Reshaping a nanobody against Stage VI sporulation protein F

The nanobody covered a largely helical surface of the bacterial Stage VI sporulation protein F, where the start of the chain lay beside a loop and a later helix. Hydrophobic side chains mingled there with polar and charged ones. Every structure and binding effect described here was computed, and none was measured.

Target sequence: MDIKGKIEEIVERVKADKDFSSKFMSDPVKAVESVIGIDLPDAQINALIDGVKAKLTADKAGDMLGSIKKLF

Starting nanobody: EVQLVESGGGTVQPGGSLRLSCEVSGTTRIIFAMGWDRQAPGKQRELVATIELFDPPEYADSVKGRFAISRDKDKNTVYLEMNNLKPEDTAVYYCDVRLLDARVMVEHRSWGQGTQVTVSS

Residues are numbered sequentially along each chain, without an antibody numbering scheme. All replacements were in the nanobody, and each mutant was built from and compared with the current lead, initially the starting design.

The first mutant combined Ile30 to Lys, Ile31 to Phe, Leu53 to Met and Phe54 to Leu. Ile30 had rested against target Ile3, Ala47 and Leu48, Ile31 had grazed target Gln44, and Leu53 had met target Ile3 and Leu40. Phe54 had covered the target's N-terminus and Ile38. The mutant ranked worse and could not be placed reliably. A charged lysine among hydrophobic residues was one possible cause.

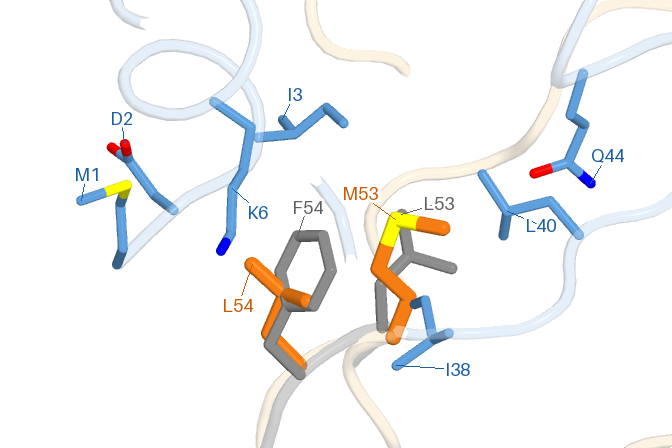
Phe54 to Leu and Leu53 to Met, overlaid on the earlier pose near target Ile3, Ile38 and Leu40, with old side chains gray, new ones orange and target residues blue. In every panel, a dashed line is a polar contact in that particular model; the description keeps to bonds found in a majority of the models.

Phe54 to Leu was next paired with Met105 to Arg, where the methionine had lain against target Lys4 and Ile7. This mutant came out behind in the prediction, with an uncertain binding position. Arginine may have been repelled by that lysine.

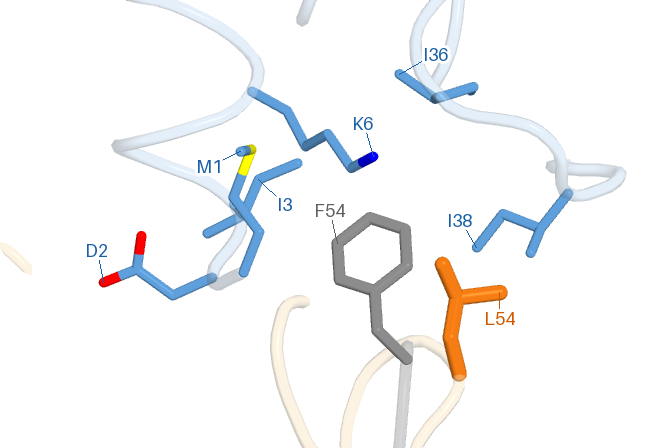
Phe54 to Leu, overlaid on the earlier pose near target Met1, Ile3 and Ile38.

Ile30 to Val and Leu53 to Asn altered two neighbors of target Ile3. Predicted binding was weaker, and no dependable arrangement emerged. Both replacements removed hydrophobic surface, which could explain the loss.

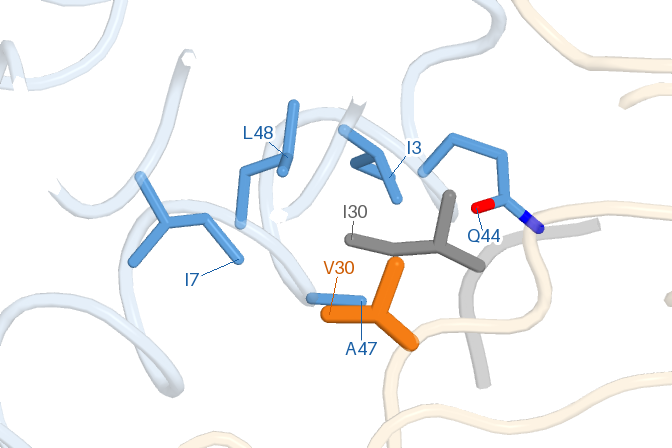
Ile30 to Val beside target Ile3, Ala47 and Leu48.

Ile30 to Phe changed the same CDR1 position, alongside Glu52 to Asp at a site without lasting target contact. The pair ranked better and became the current lead. Phe30 met target Ile3, Leu40, Gln44 and Leu48, and the backbones of nanobody Arg29 and Ile31 gained hydrogen bonds to that glutamine. The ring plausibly filled the hydrophobic patch more fully, although Asp52 may have contributed.

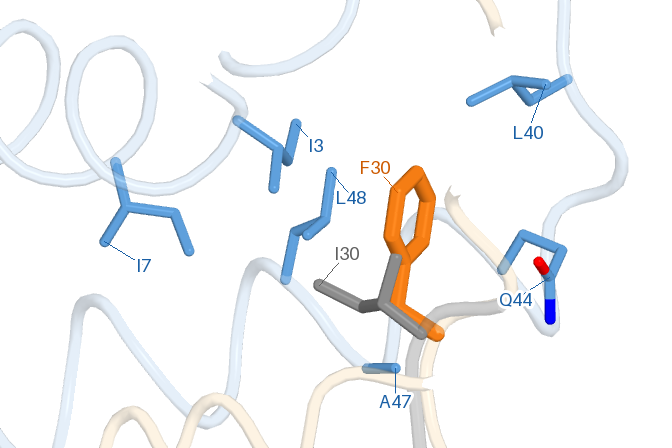
Ile30 to Phe among target Ile3, Leu40, Gln44 and Leu48.

Then came Arg29 to Leu, Phe30 to Ile, Asp55 to Asn and Met105 to Leu. Besides the new CDR1 contacts, these involved Asp55, which had brushed target Met1, and Met105, whose backbone had hydrogen-bonded to target Lys4. The mutant was expected to be a much weaker binder. Its placement was unreliable, leaving the loss of the ring as only a suspect.

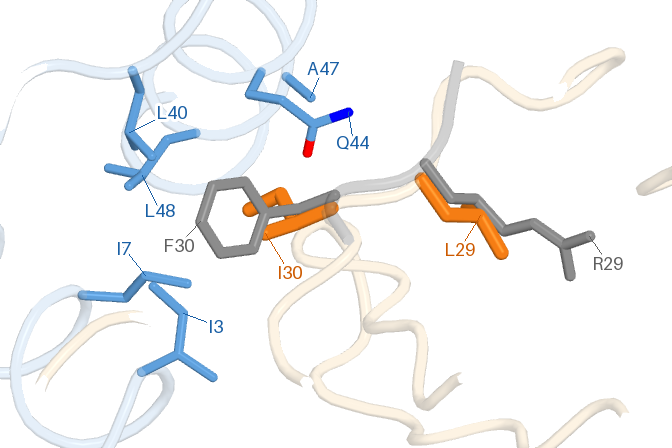
Phe30 to Ile and Arg29 to Leu near target Ile3, Gln44 and Leu48.

Another mutant carried Thr28 to Tyr, Ile31 to Val, Asp55 to Glu and Leu100 to Tyr. The old residues had, respectively, skimmed target Ala47, hydrogen-bonded to Gln44, brushed Met1 and leaned on Lys4. It ranked far worse, with no trustworthy complex to show why.

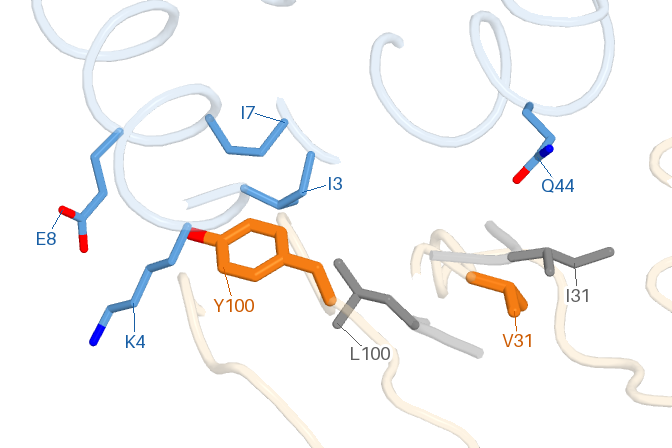
Leu100 to Tyr and Ile31 to Val near target Ile3, Lys4 and Gln44.

Thr28 to Lys, Phe54 to Ser, Val106 to Glu and His108 to Glu followed. Of the old residues, only Phe54 had made substantial contact, with target Met1, Ile3, Lys6 and Ile36. The combination was predicted to bind more tightly and was carried forward. Ser54 only grazed target Met1, but Asp55 gained a hydrogen bond to that residue's backbone, Arg103 reached target Ala54, and Met105 reached target Glu8. Neither glutamate made steady contact. The ring at 54 was evidently dispensable in this combination, though no one replacement could be credited.

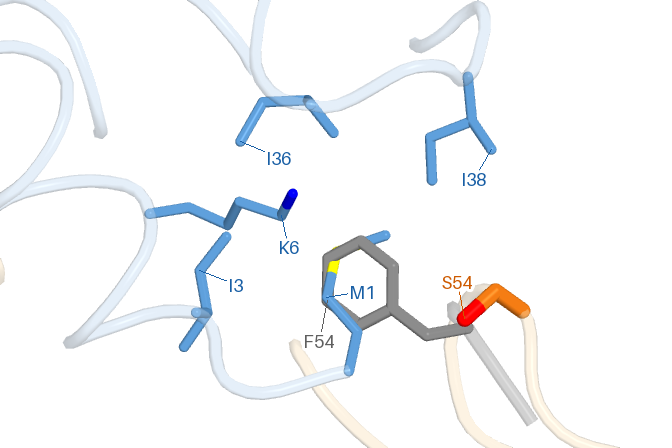
Phe54 to Ser near target Met1, Ile3, Lys6 and Ile36.

Lys28 to Leu and Ala102 to Pro changed light contacts, the lysine's with target Ala47 and the alanine's with target Ile7, Ala47 and Gly51. The mutant fell far behind in the prediction and had no settled position. Proline restricts backbone shape and may have distorted CDR3.

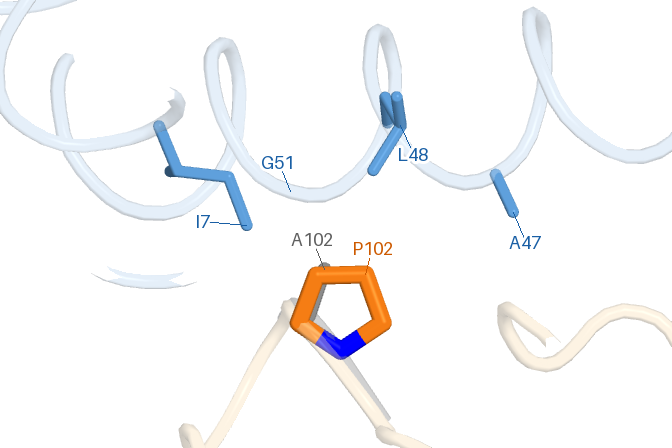
Ala102 to Pro beside target Ile7, Ala47 and Gly51.

Asp52 to Leu, Leu53 to Ile, Asp55 to Ser and Arg103 to Ile arrived together. Both aspartates had hydrogen-bonded to the backbone of target Met1, Leu53 had touched target Ile38, and Arg103 had lain along target Asp50 and Ala54. The result was far inferior by the score, and its placement was doubtful. Removing carboxylates near the target's positive N-terminus may have been costly.

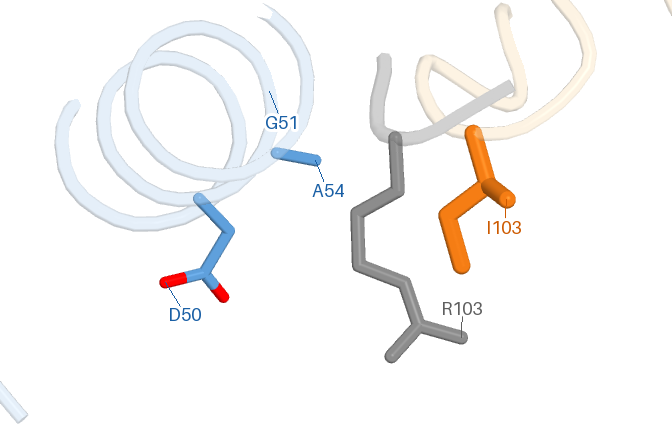
Arg103 to Ile, overlaid on the earlier pose beside target Asp50, Gly51 and Ala54.

Lys28 to His, at the fringe by target Ala47, was combined with Phe32 to Leu, where the ring had pressed against target Ile3. This mutant ranked better and took over as the current lead. Leu32 kept that contact, while Ile31 settled against target Gln44 and Leu53 against target Ile3. A smaller residue at 32 may have let its neighbors approach, though His28 could also have helped.

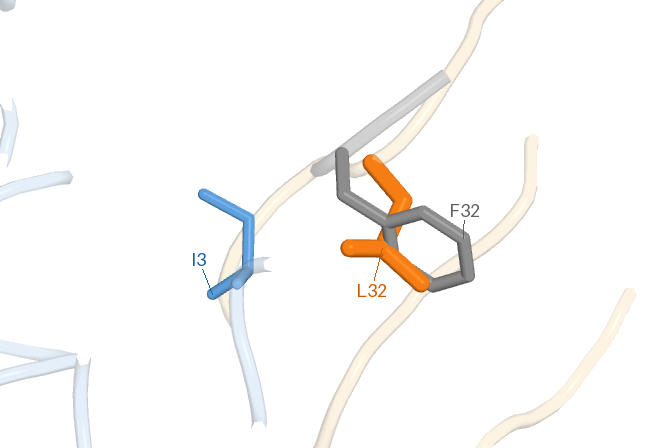
Phe32 to Leu beside target Ile3.

Arg29 to Gly and Leu32 to Tyr replaced a residue skimming target Gln44 and Ala47 and one touching target Ile3. Much weaker binding was predicted. Tyr32 still met the isoleucine, but the contacts just gained by Ile31 and Leu53 disappeared as others formed. Renewed bulk at 32 or a floppier loop at 29 could have been responsible.

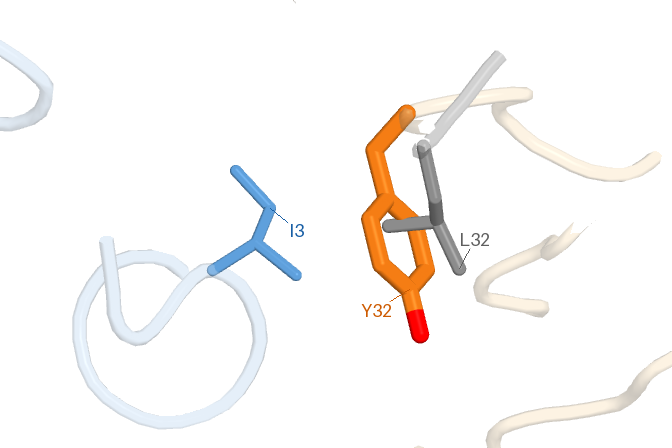
Leu32 to Tyr beside target Ile3.

The next mutant held Ile31 to Phe, Leu32 to Trp, Leu53 to Asn and Leu100 to Tyr. Ile31 had engaged target Gln44, and the leucines had all touched target Ile3. It ranked far worse and yielded no credible complex. The added aromatic rings may have crowded the interface.

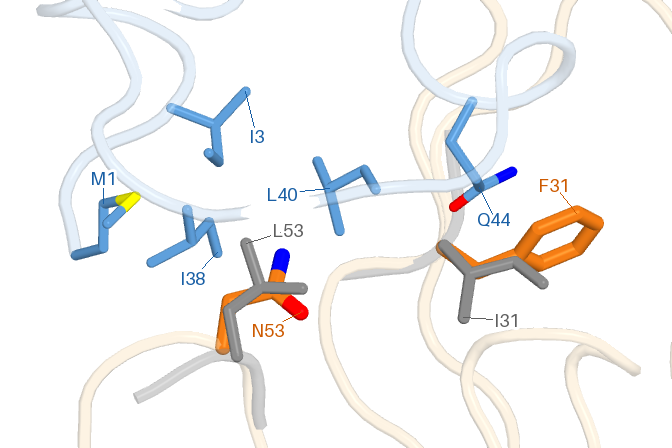
Leu53 to Asn and Ile31 to Phe, overlaid on the earlier pose near target Ile3, Ile38 and Gln44.

Phe30 to Ile, at the patch around target Ile3 and Leu48, was tried with Val104 to Thr, which had no lasting contact. The pair came out far behind in the prediction. Ile30 touched target Ala47 and Leu48 but missed Ile3, Leu40 and Gln44, supporting the inference that this patch needed the ring's reach.

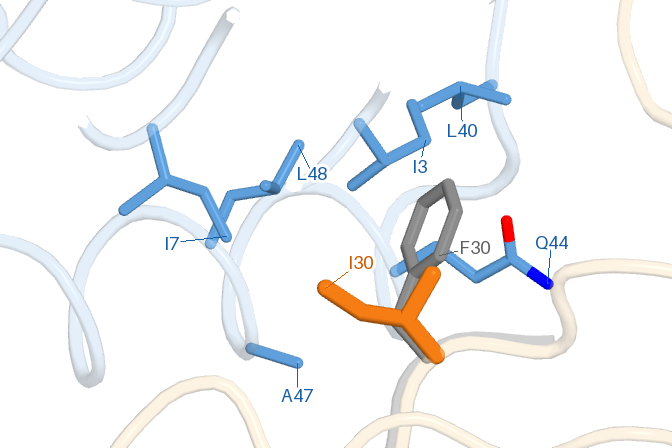
Phe30 to Ile among target Ile3, Leu40, Ala47 and Leu48.

Leu32 to Gly, alone, removed a side chain that had touched target Ile3. The mutant was superior by the score and became the current lead. Gly32 made no steady contact, and nanobody Glu107 lost its salt bridge to target Lys4, while Asp52 hydrogen-bonded to the backbone of target Met1. These contacts did not clearly explain the gain, but extra room or flexibility fitted the earlier results at 32.

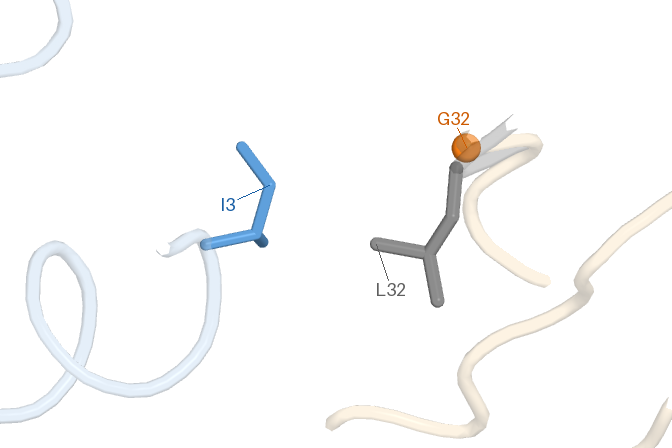
Leu32 to Gly beside target Ile3.

Leu53 to Gln changed a residue resting on target Ile38. It was expected to be a weaker binder. Gln53 shifted to target Leu40, and Ser54 took up the Ile38 contact. A polar amide probably suited this hydrophobic loop less well than leucine.

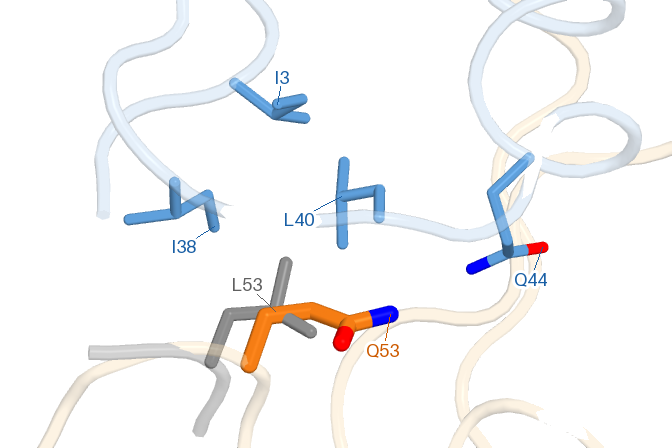
Leu53 to Gln near target Ile38 and Leu40.

His28 to Tyr and Leu53 to Tyr altered the residues by target Ala47 and Ile38, respectively. This mutant ranked worse. Tyr53 touched target Ile38 and Leu40 and hydrogen-bonded to Gln44, but Arg103 lost target Ala54. The added contacts may have come at the expense of the fit elsewhere.

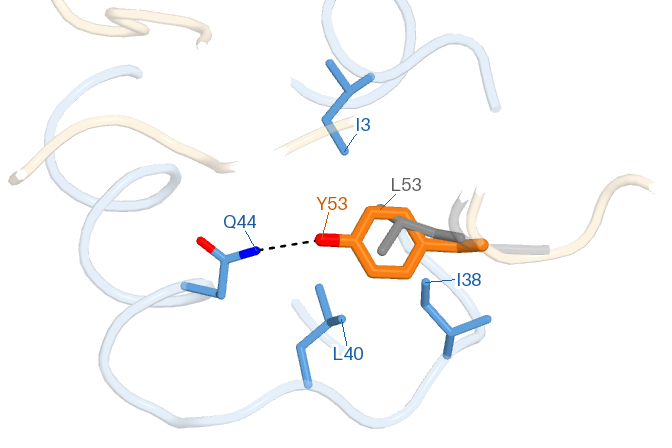
Leu53 to Tyr near target Ile38, Leu40 and Gln44.

Leu100 to Tyr was then made alone, where leucine had met target Ile3 and Lys4. It was predicted to bind far more weakly. Tyrosine kept both partners, but Met105 lost its backbone hydrogen bond to target Lys4, and Arg103 left target Asp50. The larger ring probably displaced CDR3, and may also have hurt the earlier mutants containing it.

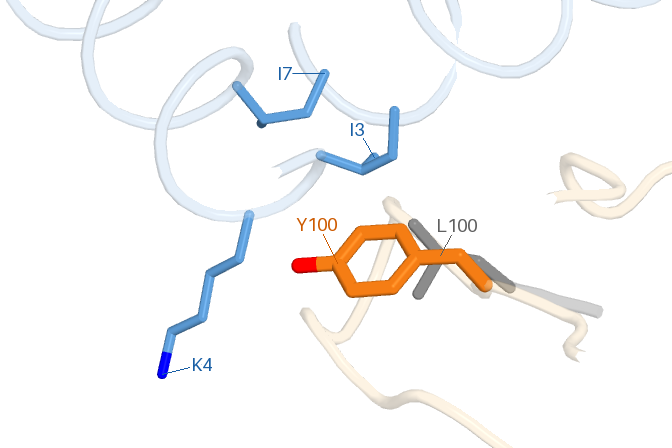
Leu100 to Tyr beside target Ile3, Lys4 and Ile7.

His28 to Ser accompanied Met105 to Leu. The histidine had grazed target Ala47, while the methionine had spanned target Lys4, Ile7 and Glu8. The mutant was inferior by the score. Leu105 kept those neighbors and added target Lys55, but its backbone no longer hydrogen-bonded to Lys4. Branched leucine may have fitted less easily than flexible methionine, although Ser28 could not be ruled out.

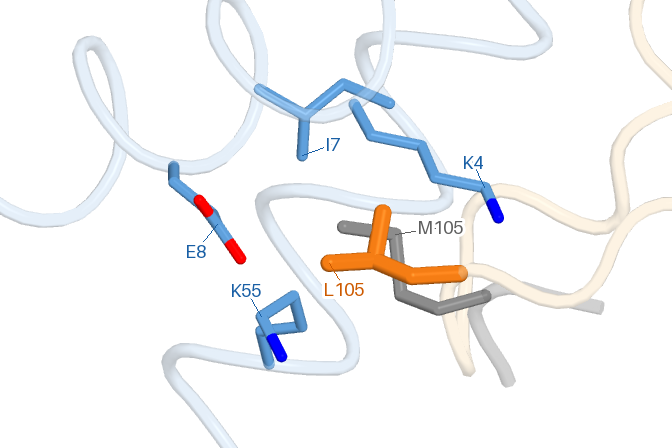
Met105 to Leu among target Lys4, Ile7, Glu8 and Lys55.

The best design overall was therefore the mutant that introduced Gly32. It ranked far better than the start, had a confidently predicted interface, and also carried His28, Phe30, Asp52, Ser54, Glu106 and Glu108.

Final nanobody: EVQLVESGGGTVQPGGSLRLSCEVSGTHRFIGAMGWDRQAPGKQRELVATIDLSDPPEYADSVKGRFAISRDKDKNTVYLEMNNLKPEDTAVYYCDVRLLDARVMEEERSWGQGTQVTVSS

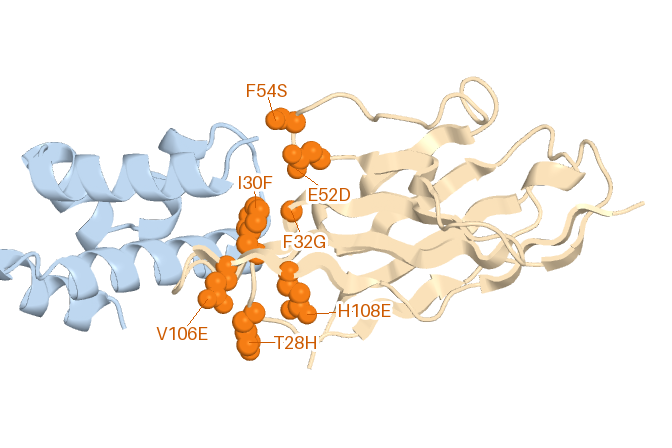
The final complex, with the target pale blue, the nanobody pale orange and side chains that differ from the start as orange spheres.

The predictions favored an aromatic ring at nanobody position 30 against target Ile3, Leu40 and Leu48, with the backbone of residue 31 hydrogen-bonded to target Gln44 and glycine at 32. In CDR2, they favored leucine at 53 against target Ile38 and retained aspartates at 52 and 55 by the target's N-terminus. In CDR3, the preferred design kept Leu100 against target Ile3 and Lys4, Arg103 along target Asp50 and Ala54, and Met105 along the first helix with its backbone bonded to target Lys4.

The clearest things to avoid were tyrosine at 100 and glutamine at 53, each tested alone. Mutants with large rings at 32 or smaller side chains at 30 also fared worse, though always alongside other replacements. Extra contacts did not by themselves improve predicted binding to this surface.